An arginine on an exposed loop is the most distinctive feature of this site. It carries a positive charge beside a greasy methionine, so a binder has to satisfy charge and hide oil within a few ångströms. The target is 2-oxo-4-hydroxy-4-carboxy-5-ureidoimidazoline decarboxylase from Evansella, possibly one domain of it. The binder is a 78-residue minibinder that uses two helices. All structures and binding effects here are computed estimates, not laboratory results.

Target sequence: MQEINEMNKNEFTACIGGVFEHSSAIAEAAWQHRPFQSLHELDNRLITAMYQSEPSTKLALLRAHPDLGTRMEISTASMQEQKNAGLTNLTEEEYHRFSLLNKSYTEKFGFPFIMAVKGQDKITILKKIESRLSNSSDVEMATGLKEVSKIVRFRLEALIDSSQRNGHRMHVERNN

Starting design: SEKEEELEELKELIEFAYEQFISLLKIYRSSRKKYEEAKDMSEEDRKESEKILKNMKEDVIWNGRNLMKLIEEYRAKQ

Computed backbone of the complex, before any changes:
């Protein structure tokens, strides 16, 4: 925590704000609440900053996520989540199904399907896309932000655990 | 060093992105060939197949652009 509490706004936004897909500026509101007493407090401040952001910012955050299964994430955390779920080993038939479902979802809702895939497999993910297609736009907006919250928490934990375990400084995220 | 670690992480991402790009390209080419060789396709099936192929082509291009961005970042940090 001391390393994070010593970051200026730009360092914090680049490093910690990287947990938000292509939307690191959201973290600026959380930085104002330093010093953080725990990882849990930092996590809650980041999630609060997301929910308190302007509607256009929330929509941009949702839209910044690439389609599951058919587009590779460029961040290490997002790549590892997809790899562990088996999304990098799709058959041609599975790829066709993901491609069709992802397109249908985005056409209906205006943002991609988002699901925290840690501990999930490609079959469960496909069933979730199918079932969520029948929901209203308001429900899917709320669900998408809830799933982003799970992704942010996982990424934050991974970032801090990696830094502490290896004895290296936290990396400043420059890509995403 | 911190810079050396960042470069190694980028190299791993590039290798992964390359493998993903090639895999998707092969799947796209296979799917396109099957569509072009298909016979007795209903109008509904034809429209669905064309939509899928268009989406797959866009995904291949997106993944190729993603790979190029990672390569450019790696070169800039060397």
């Amino acid at each position: 925590m001391q390393e994070i509490n010593e970051m200026n706004k730009n360092e914090f936004t680049a490093c910690i704000g990287g947990v938000f897909e292509h939307s690191s500026a959201i973290a600026e509101a959380a930085w104002q609440h330093r010093p953080f007493q725990s990882l849990h407090e930092l996590d809650n401040r980041l999630i609060t900053a997301m929910y308190q952001s302007e509607p256009s910012t929330k929509l941009a955050l949702l839209r910044a996520h690439p389609d599951l299964g058919t587009r590779m994430e460029i961040s290490t955390a997002s790549m590892q989540e997809q790899k562990n779920a088996g999304l990098t080993n799709l058959t041609e038939e599975e790829y066709h199904r993901f491609s069709l479902l992802n397109k249908s979802y985005t056409e209906k809702f205006g943002f991609p399907f988002i699901m925290a895939v840690k501990g999930q497999d490609k079959i469960t993910i496909l069933k979730k896309i199918e079932s969520r297609l029948s929901n209203s736009s308001d429900v899917e907006m709320a669900t998408g932000l809830k799933e982003v919250s799970k992704i942010v928490r996982f990424r934050l934990e991974a970032l801090i655990d990696s830094s502490q375990r290896n004895g290296h400084r936290m990396h400043v995220e420059r890509n995403n | 060093s911190e810079k050396e670690e960042e470069l190694e992480e980028l190299k791993e991402l590039i290798e992964f992105a390359y493998e993903q790009f090639i895999s998707l390209l092969k799947i796209y080419r296979s799917s396109r060939k099957k569509y072009e060789e298909a016979k007795d396709m209903s109008e509904e099936d034809r429209k669905e197949s064309e939509k899928i192929l268009k989406n797959m082509k866009e995904d291949v291009i997106w993944n190729g652009r993603n790979l190029m961005k990672l390569i450019e970042e790696y070169r800039a940090k060397q």

The loop arginine is R71 and its neighbor is M72. Further along the target's surface lie M79 and K83 on one helix, and E92, Y95 and H96 on another. In the starting design, helix 1 of the binder sets F16 against M72, M79, K83 and T88, while I27 and K34 reach E92. Helix 2 brings D59 to R71 and Y95, and W62 to P66, R71 and M72. The starting design is the first reference. Each variant is compared with the current reference and replaces it only if predicted to be better.

### Variant 1: positions 6, 9, 27 and 59

The replacements are E6->P, E9->R and I27->P on helix 1, and D59->E on helix 2. Together they bring a large predicted loss, and the reference stays. In the reference, I27 rests against the target's E92 and Y95, and D59 pairs with R71 and hydrogen-bonds to Y95. E6 and E9 have little or no contact. The variant gives no reliable docked arrangement, so its new contacts cannot be read. Proline disrupts helices, so P27, well inside helix 1, may contribute, but the four changes are not separated.

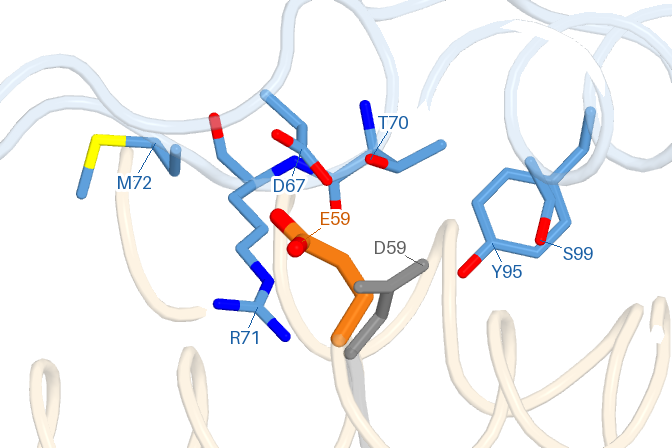
D59->E laid onto the earlier design's pose, with the old side chain gray, the new one orange and the target's D67, T70, R71, M72, Y95 and S99 blue. Each close-up shows one of several predicted models, with close polar atoms joined by dashes; the discussion ignores those that don't recur across predictions.

### Variant 2: positions 16, 27, 34 and 62

This variant combines F16->K, I27->A and K34->Q on helix 1 with W62->F on helix 2. It is predicted to be very harmful, and the reference is unchanged. F16 had covered the target's M72, M79, K83 and T88; K34 had formed a salt bridge with E92; and W62 had covered P66, R71 and M72. Again the model finds no dependable placement. One plausible factor is that K16 would bring a positive charge toward K83, which is also positive.

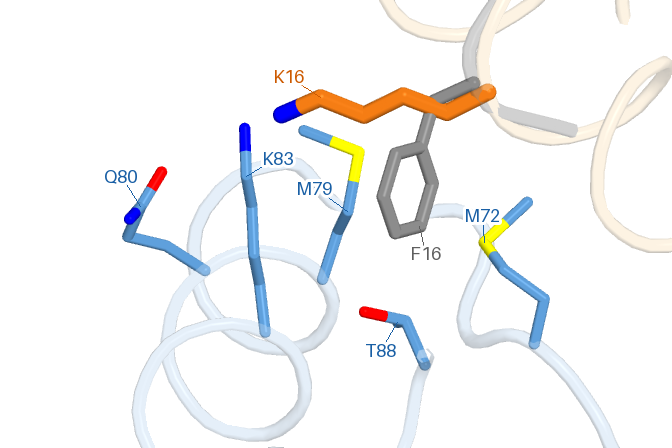
F16->K laid onto the earlier design's pose, with the target's M72, M79, Q80, K83 and T88.

### Variant 3: positions 48 and 59

Both replacements are on helix 2: E48->D and D59->F. The result is a large predicted loss, so neither is carried forward. E48 makes only slight contact with the target's L100, and aspartate keeps its charge. D59 does much more, with a salt bridge to R71 and both a hydrogen bond and close packing to Y95. The binding arrangement is uncertain once more. Phenylalanine has no charge to offer R71, which probably matters here.

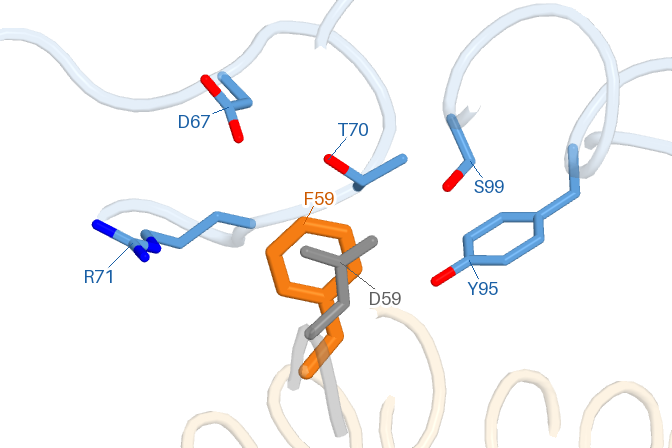
D59->F beside the target's D67, T70, R71, Y95 and S99.

### Variant 4: positions 34 and 52

Here K34->L on helix 1 is paired with I52->F on helix 2. The pair is predicted to be harmful, and the reference stays. K34's salt bridge to the target's E92 disappears, and L34 finds no steady partner. F52 rests against Y95 and H96, where I52 had touched H96 and L100. Nearby, S30 and S31 lose hydrogen bonds to E92, and I27 loses Y95. An uncharged leucine cannot answer E92's negative charge, a likely part of the loss.

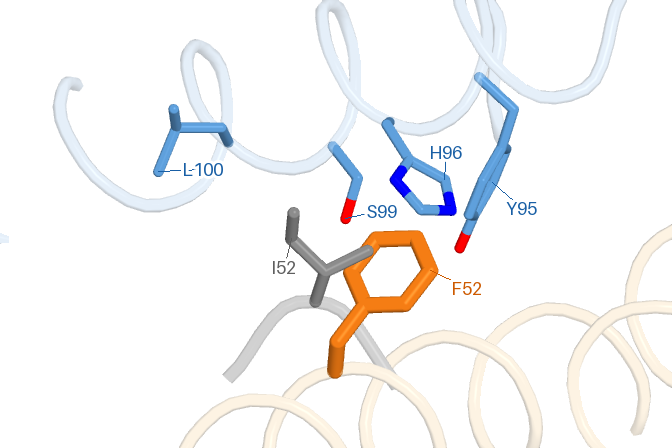
I52->F beside the target's Y95, H96, S99 and L100.

### Variant 5: positions 27 and 62

The replacements are I27->N on helix 1 and W62->F on helix 2. A predicted loss follows, and the reference holds. N27 gains a hydrogen bond to the backbone of the target's L90 and still touches E92, but it gives up Y95. F62 keeps R71 while losing P66 and M72. Q20 also gains a hydrogen bond to the backbone of N89. The new polar contacts apparently do not repay the lost greasy and aromatic surface.

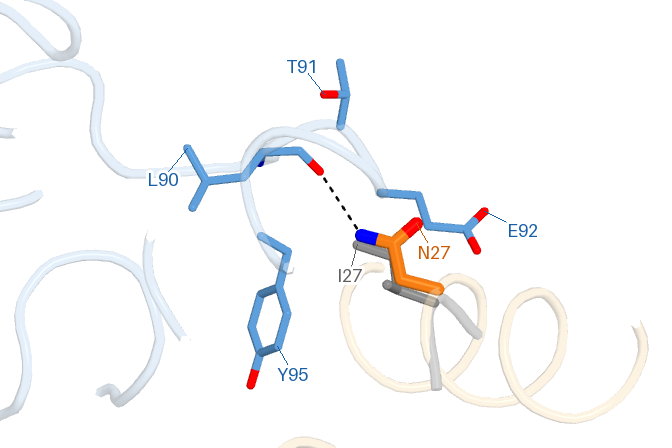
I27->N beside the target's L90, T91, E92 and Y95.

### Variant 6: positions 62 and 70

Helix 2 takes both changes, W62->D and L70->N. The predicted loss is large, and the reference remains. D62 touches only M72 on the target, whereas W62 also covered P66 and R71. The neighbors suffer too: D59 loses its salt bridge with R71, and N63 loses its hydrogen bond to the backbone of M72. Position 70 has no steady contact before or after. Aspartate is probably too small and too polar to replace the broad tryptophan.

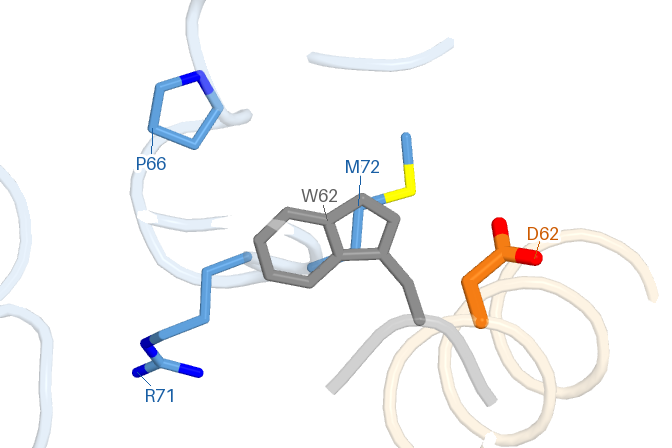
W62->D beside the target's P66, R71 and M72.

### Variant 7: positions 16, 52, 62 and 66

The set is F16->M on helix 1, with I52->F, W62->Y and N66->Q on helix 2. It gives a predicted gain, and all four replacements enter the new reference. M16 touches the target's M79, Q80 and K83, no longer M72 or T88, but A17 now covers M72. Y62 keeps P66 and R71, Q66 settles firmly against M72 and I74, and E19 forms a salt bridge with K83. F52 has only light contact with H96, and several contacts to E92 and Y95 are lost. The longer Q66 may help by reaching farther than N66, though the gain belongs to the set.

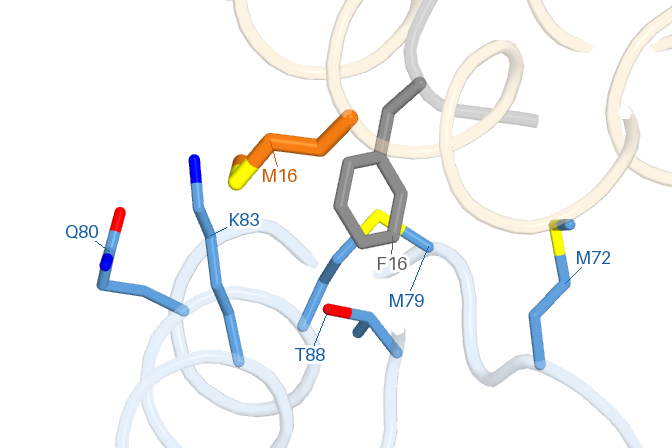
F16->M beside the target's M72, M79, Q80, K83 and T88.

### Variant 8: positions 24 and 62

Two replacements are tested on the new reference: L24->F on helix 1 and Y62->W on helix 2. They are predicted to be harmful, and the reference keeps L24 and Y62. F24 adds T70 to its contact with the target's Y95, and W62 holds the same partners as Y62, P66 and R71. S30 even regains a hydrogen bond to E92. Against this, E19 loses its salt bridge to K83, and N63 loses its packing on R71. The lost salt bridge may count, but the contacts do not settle the matter.

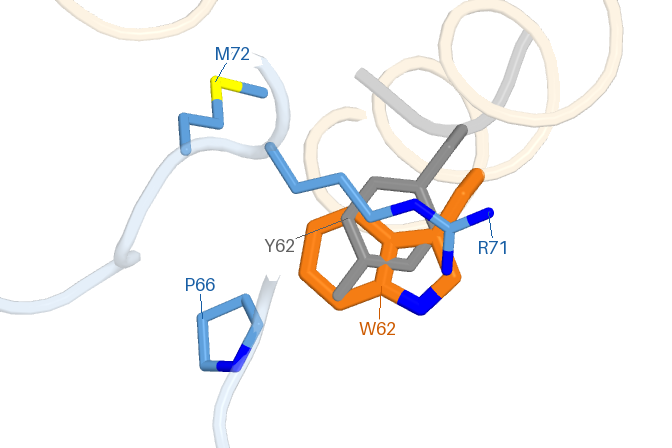
Y62->W beside the target's P66, R71 and M72.

### Variant 9: positions 52, 56, 70 and 77

All four replacements are on helix 2: F52->L, M56->K, L70->E and K77->R. The outcome is a predicted loss, and none is kept. L52 sits against the target's H96 and L100, and K56 still lies along Y95. E70, however, has only faint contact with M72 and I74, where L70 had packed against I74. R77 comes near R174 without a firm contact. Y62 also loses P66, and Q66 loses I74. A charged glutamate suits greasy I74 poorly, which may be one cause among several.

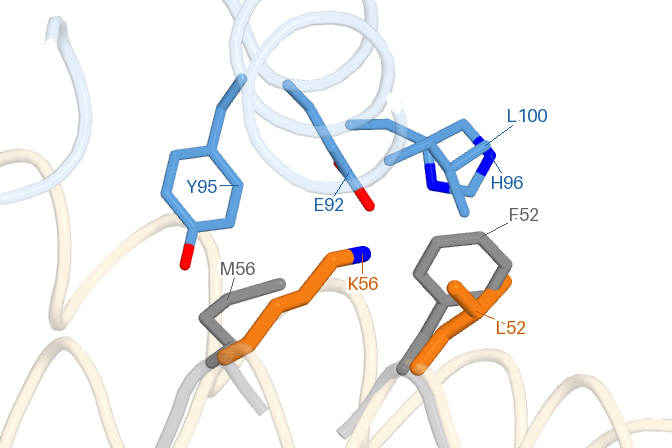
F52->L and M56->K beside the target's E92, Y95, H96 and L100.

### Variant 10: positions 2, 9, 59 and 73

This variant joins E2->A and E9->R on helix 1 to D59->E and E73->F on helix 2. It carries a large predicted loss, and the reference is untouched. E59 keeps the salt bridge to the target's R71 but loses both the hydrogen bond and the packing to Y95. A2 exchanges a hydrogen bond to H171 for contact with H168, R9 nearly loses T76, and F73 gains N176. Glutamate has aspartate's charge on a longer side chain, so length may matter at 59, though three other changes accompany it.

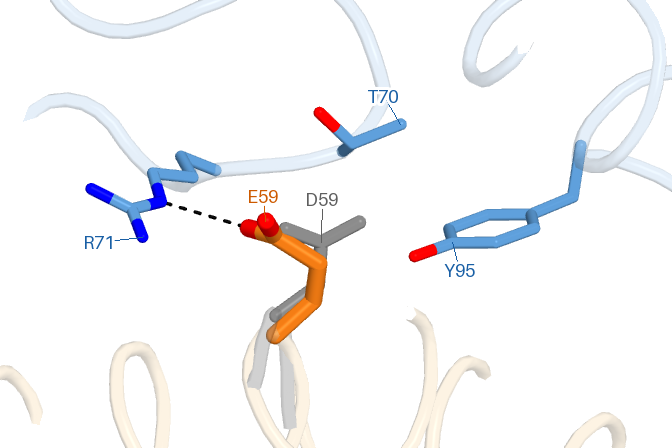
D59->E beside the target's T70, R71 and Y95.

### Variant 11: positions 20 and 23

The replacements, both on helix 1, are Q20->W and S23->N. They are predicted to be helpful, and both join the reference. Q20 had touched only M72 and T88 on the target. W20 spreads over G69, R71, M72, M79, Q82, L87 and T88, and its side chain hydrogen-bonds to the backbone of L87. N23 turns a faint contact into packing on N89 and a hydrogen bond to the backbone of L90. Tryptophan's large aromatic surface fits this mostly greasy patch, a reasonable explanation for at least part of the gain.

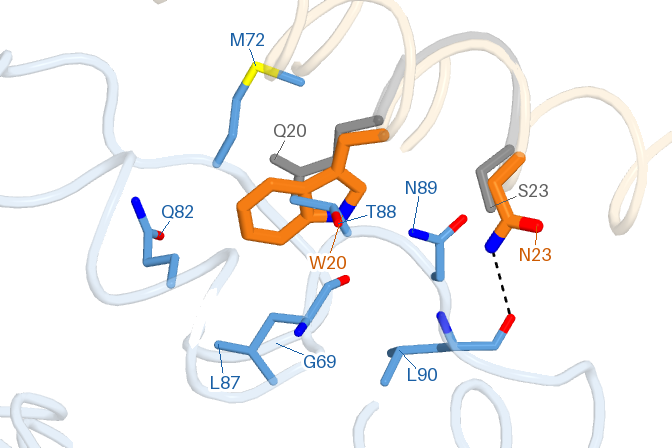
Q20->W and S23->N beside the target's G69, M72, Q82, L87, T88, N89 and L90.

### Variant 12: positions 59 and 66

Helix 2 receives D59->K and Q66->Y. The pair is predicted to be very harmful, and the reference stays. K59 has neither D59's salt bridge to the target's R71 nor its contacts with Y95, and rests only against T70. Y66 trades I74 for M79. The whole binder shifts, and W20 loses its packing and hydrogen bond to L87. A positive lysine facing a positive arginine is a likely contributor.

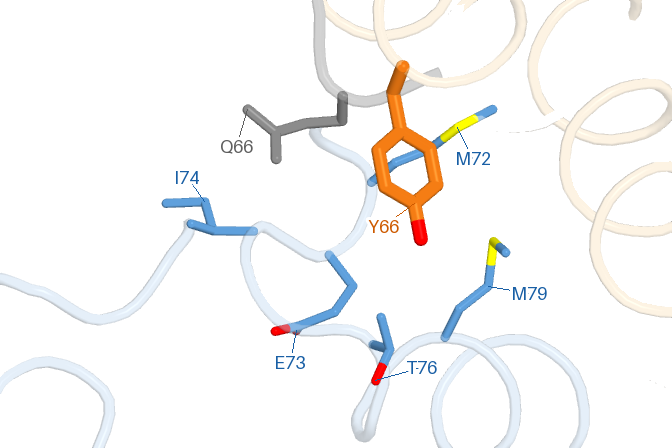
Q66->Y beside the target's M72, E73, I74, T76 and M79.

### Variant 13: positions 52 and 66

Both F52->W and Q66->W enlarge side chains on helix 2. They bring a large predicted loss and are not retained. W66 actually touches more of the target than Q66, adding E73 and M79 to M72 and I74. W52 swaps Y95 for S99 while keeping H96. Elsewhere, A17 loses M72, E19 loses T88 and W20 loses Q82. Extra bulk may disturb these neighbors, so a wider contact at one position need not improve the whole.

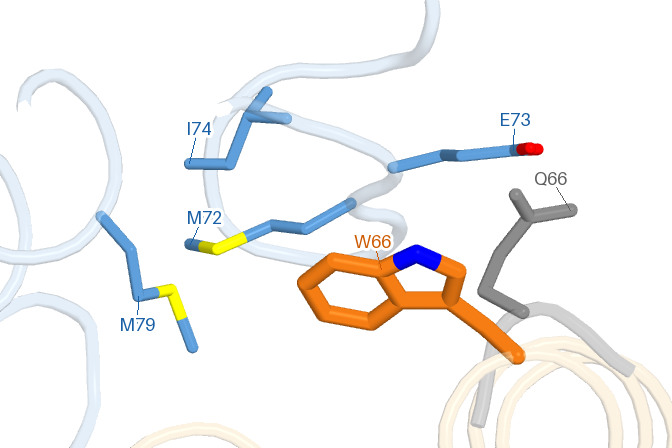
Q66->W beside the target's M72, E73, I74 and M79.

### Variant 14: positions 16, 20, 62 and 66

The replacements are M16->F and W20->Q on helix 1, and Y62->F and Q66->I on helix 2. The predicted loss is large, and the reference keeps its residues. Q20 retains only M72 and T88 of W20's wide contact with the target, and the hydrogen bond to L87 is gone. F16 loses Q80, while F62 and I66 hold the same partners as before. The shrunken contact at 20 is the clearest change and a probable contributor, but the set cannot assign blame.

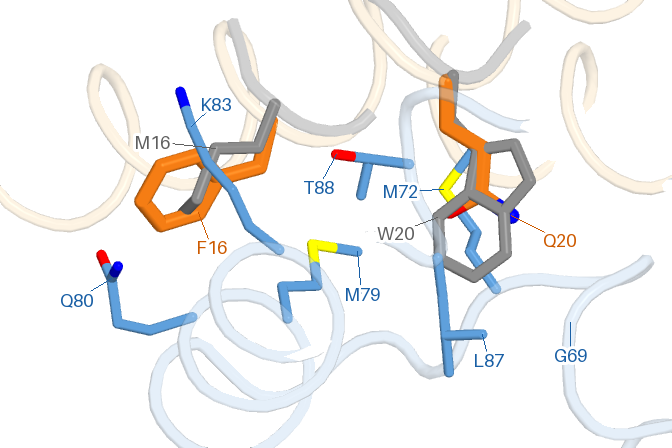
W20->Q and M16->F beside the target's G69, M72, M79, Q80, K83, L87 and T88.

### Variant 15: positions 2, 19, 20 and 52

Three changes are on helix 1, E2->D, E19->S and W20->R, and one is on helix 2, F52->E. Together they give a predicted loss, and the reference stands. R20 is well connected, with hydrogen bonds to Q82 and to the backbones of G69 and L87 on the target, yet it no longer packs against R71 or M79. S19 loses the salt bridge to K83, E52 loses Y95 and H96, and D2 loses H168. Uncharged serine cannot pair with K83, one likely cost among several.

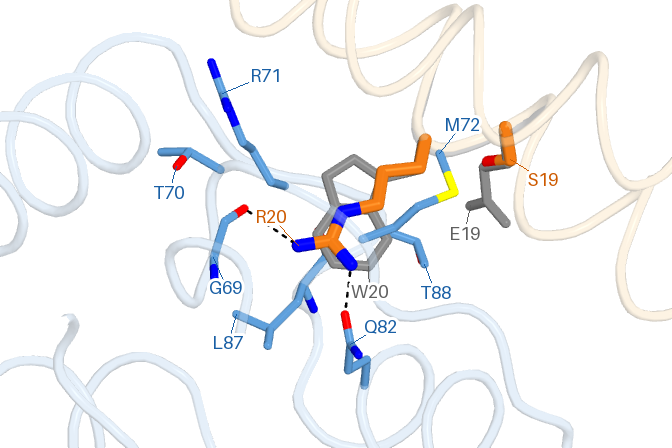
W20->R and E19->S beside the target's G69, T70, R71, M72, Q82, L87 and T88.

### Variant 16: positions 9 and 58

E9->Q on helix 1 is combined with E58->H on helix 2. The pair is predicted to be harmless, with no real change, and the reference is kept. Q9 gives up the salt bridge to the target's R165 and leaves only a light touch. Position 58 stays at the fringe of R71 either way, and N55 loses K103. The salt bridge at the edge of the interface therefore seems to contribute little, unless another change offsets it.

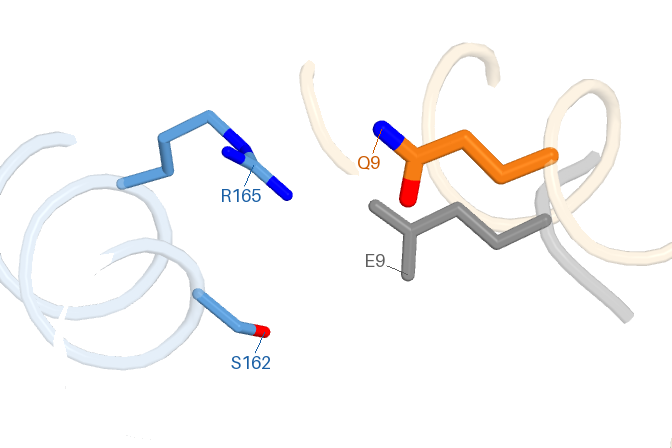
E9->Q beside the target's S162 and R165.

### Variant 17: positions 6, 56, 62 and 63

E6->L on helix 1 is joined by M56->W, Y62->H and N63->H on helix 2. The combination is predicted to be harmful, and the reference does not change. W56 adds E92 to its contact with the target's Y95. H62 hydrogen-bonds to R71 but loses P66, and H63 keeps its hydrogen bond to the backbone of T70 while losing the one to M72. Histidine is a smaller ring than tyrosine's, which may explain the lost proline contact; the share of each change is unknown.

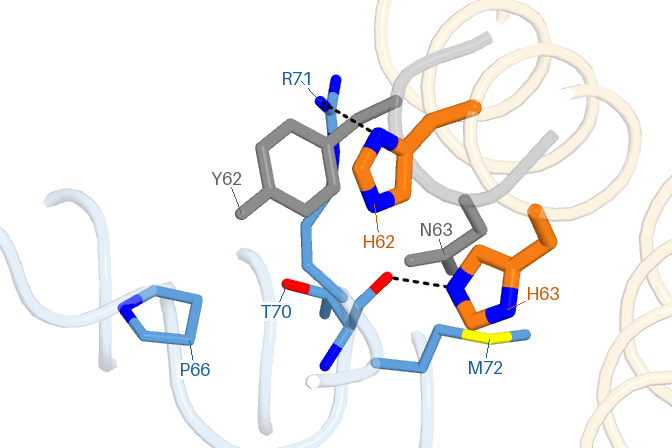
N63->H and Y62->H beside the target's P66, T70, R71 and M72.

### Variant 18: positions 13, 17, 34 and 73

The replacements are L13->M, A17->L and K34->R on helix 1, and E73->I on helix 2. A large predicted loss results, and the reference stays. Yet the edited positions look sound: M13 adds I74 and S75 to its contacts with the target, L17 still meets M72, and R34 keeps the salt bridge to E92. The damage appears next door, where W20 loses M79 and Q82 and E19 loses T88. Leucine is bulkier than alanine and may crowd W20, though the contacts do not prove it.

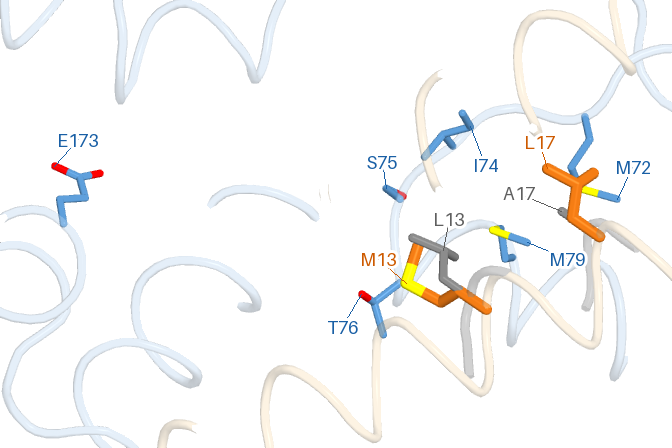
L13->M and A17->L beside the target's M72, I74, S75, T76, M79 and E173.

### The final design

The best design overall is the one from variant 11. It carries F16->M, Q20->W, S23->N, I52->F, W62->Y and N66->Q, and is predicted to bind far better than the starting design.

Final design: SEKEEELEELKELIEMAYEWFINLLKIYRSSRKKYEEAKDMSEEDRKESEKFLKNMKEDVIYNGRQLMKLIEEYRAKQ

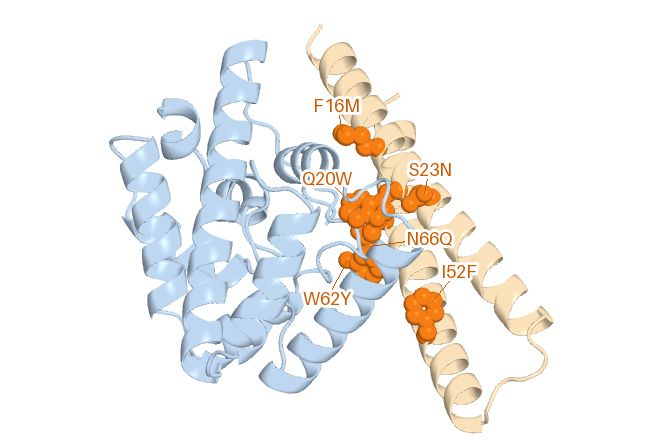
The whole final complex, with the target pale blue, the binder pale orange and the side chains that differ from the start shown as orange spheres.

### What this target wants from a binder

The predictions favor a short, negative side chain at 59, facing R71 and Y95. Glutamate, phenylalanine and lysine there all come with large predicted losses, though always alongside other changes. At 20 they favor a broad aromatic over M72, M79 and L87; glutamine and arginine do worse in mixed sets. N23 arrives with W20, so their shares of the gain remain unknown.

At 62, tyrosine against P66 and R71 belongs to the best design, while aspartate, phenylalanine, histidine and a return to tryptophan all appear in losing sets. At 66, a medium-length polar glutamine is favored over larger aromatics. At 16, methionine suits M79 and K83, and lysine looks like a poor choice. At 52, phenylalanine occurs in both a losing and a winning set, so its value depends on its company.

Near E92, a positive side chain at 34 is the natural partner, but keeping that charge does not rescue a variant. Position 9, at the edge, seems tolerant of losing its charge. The predictions advise against placing positive charge near R71, proline inside the helices, or added bulk beside a residue that already fits well. They also warn against counting contacts: several variants gain some and still fare worse.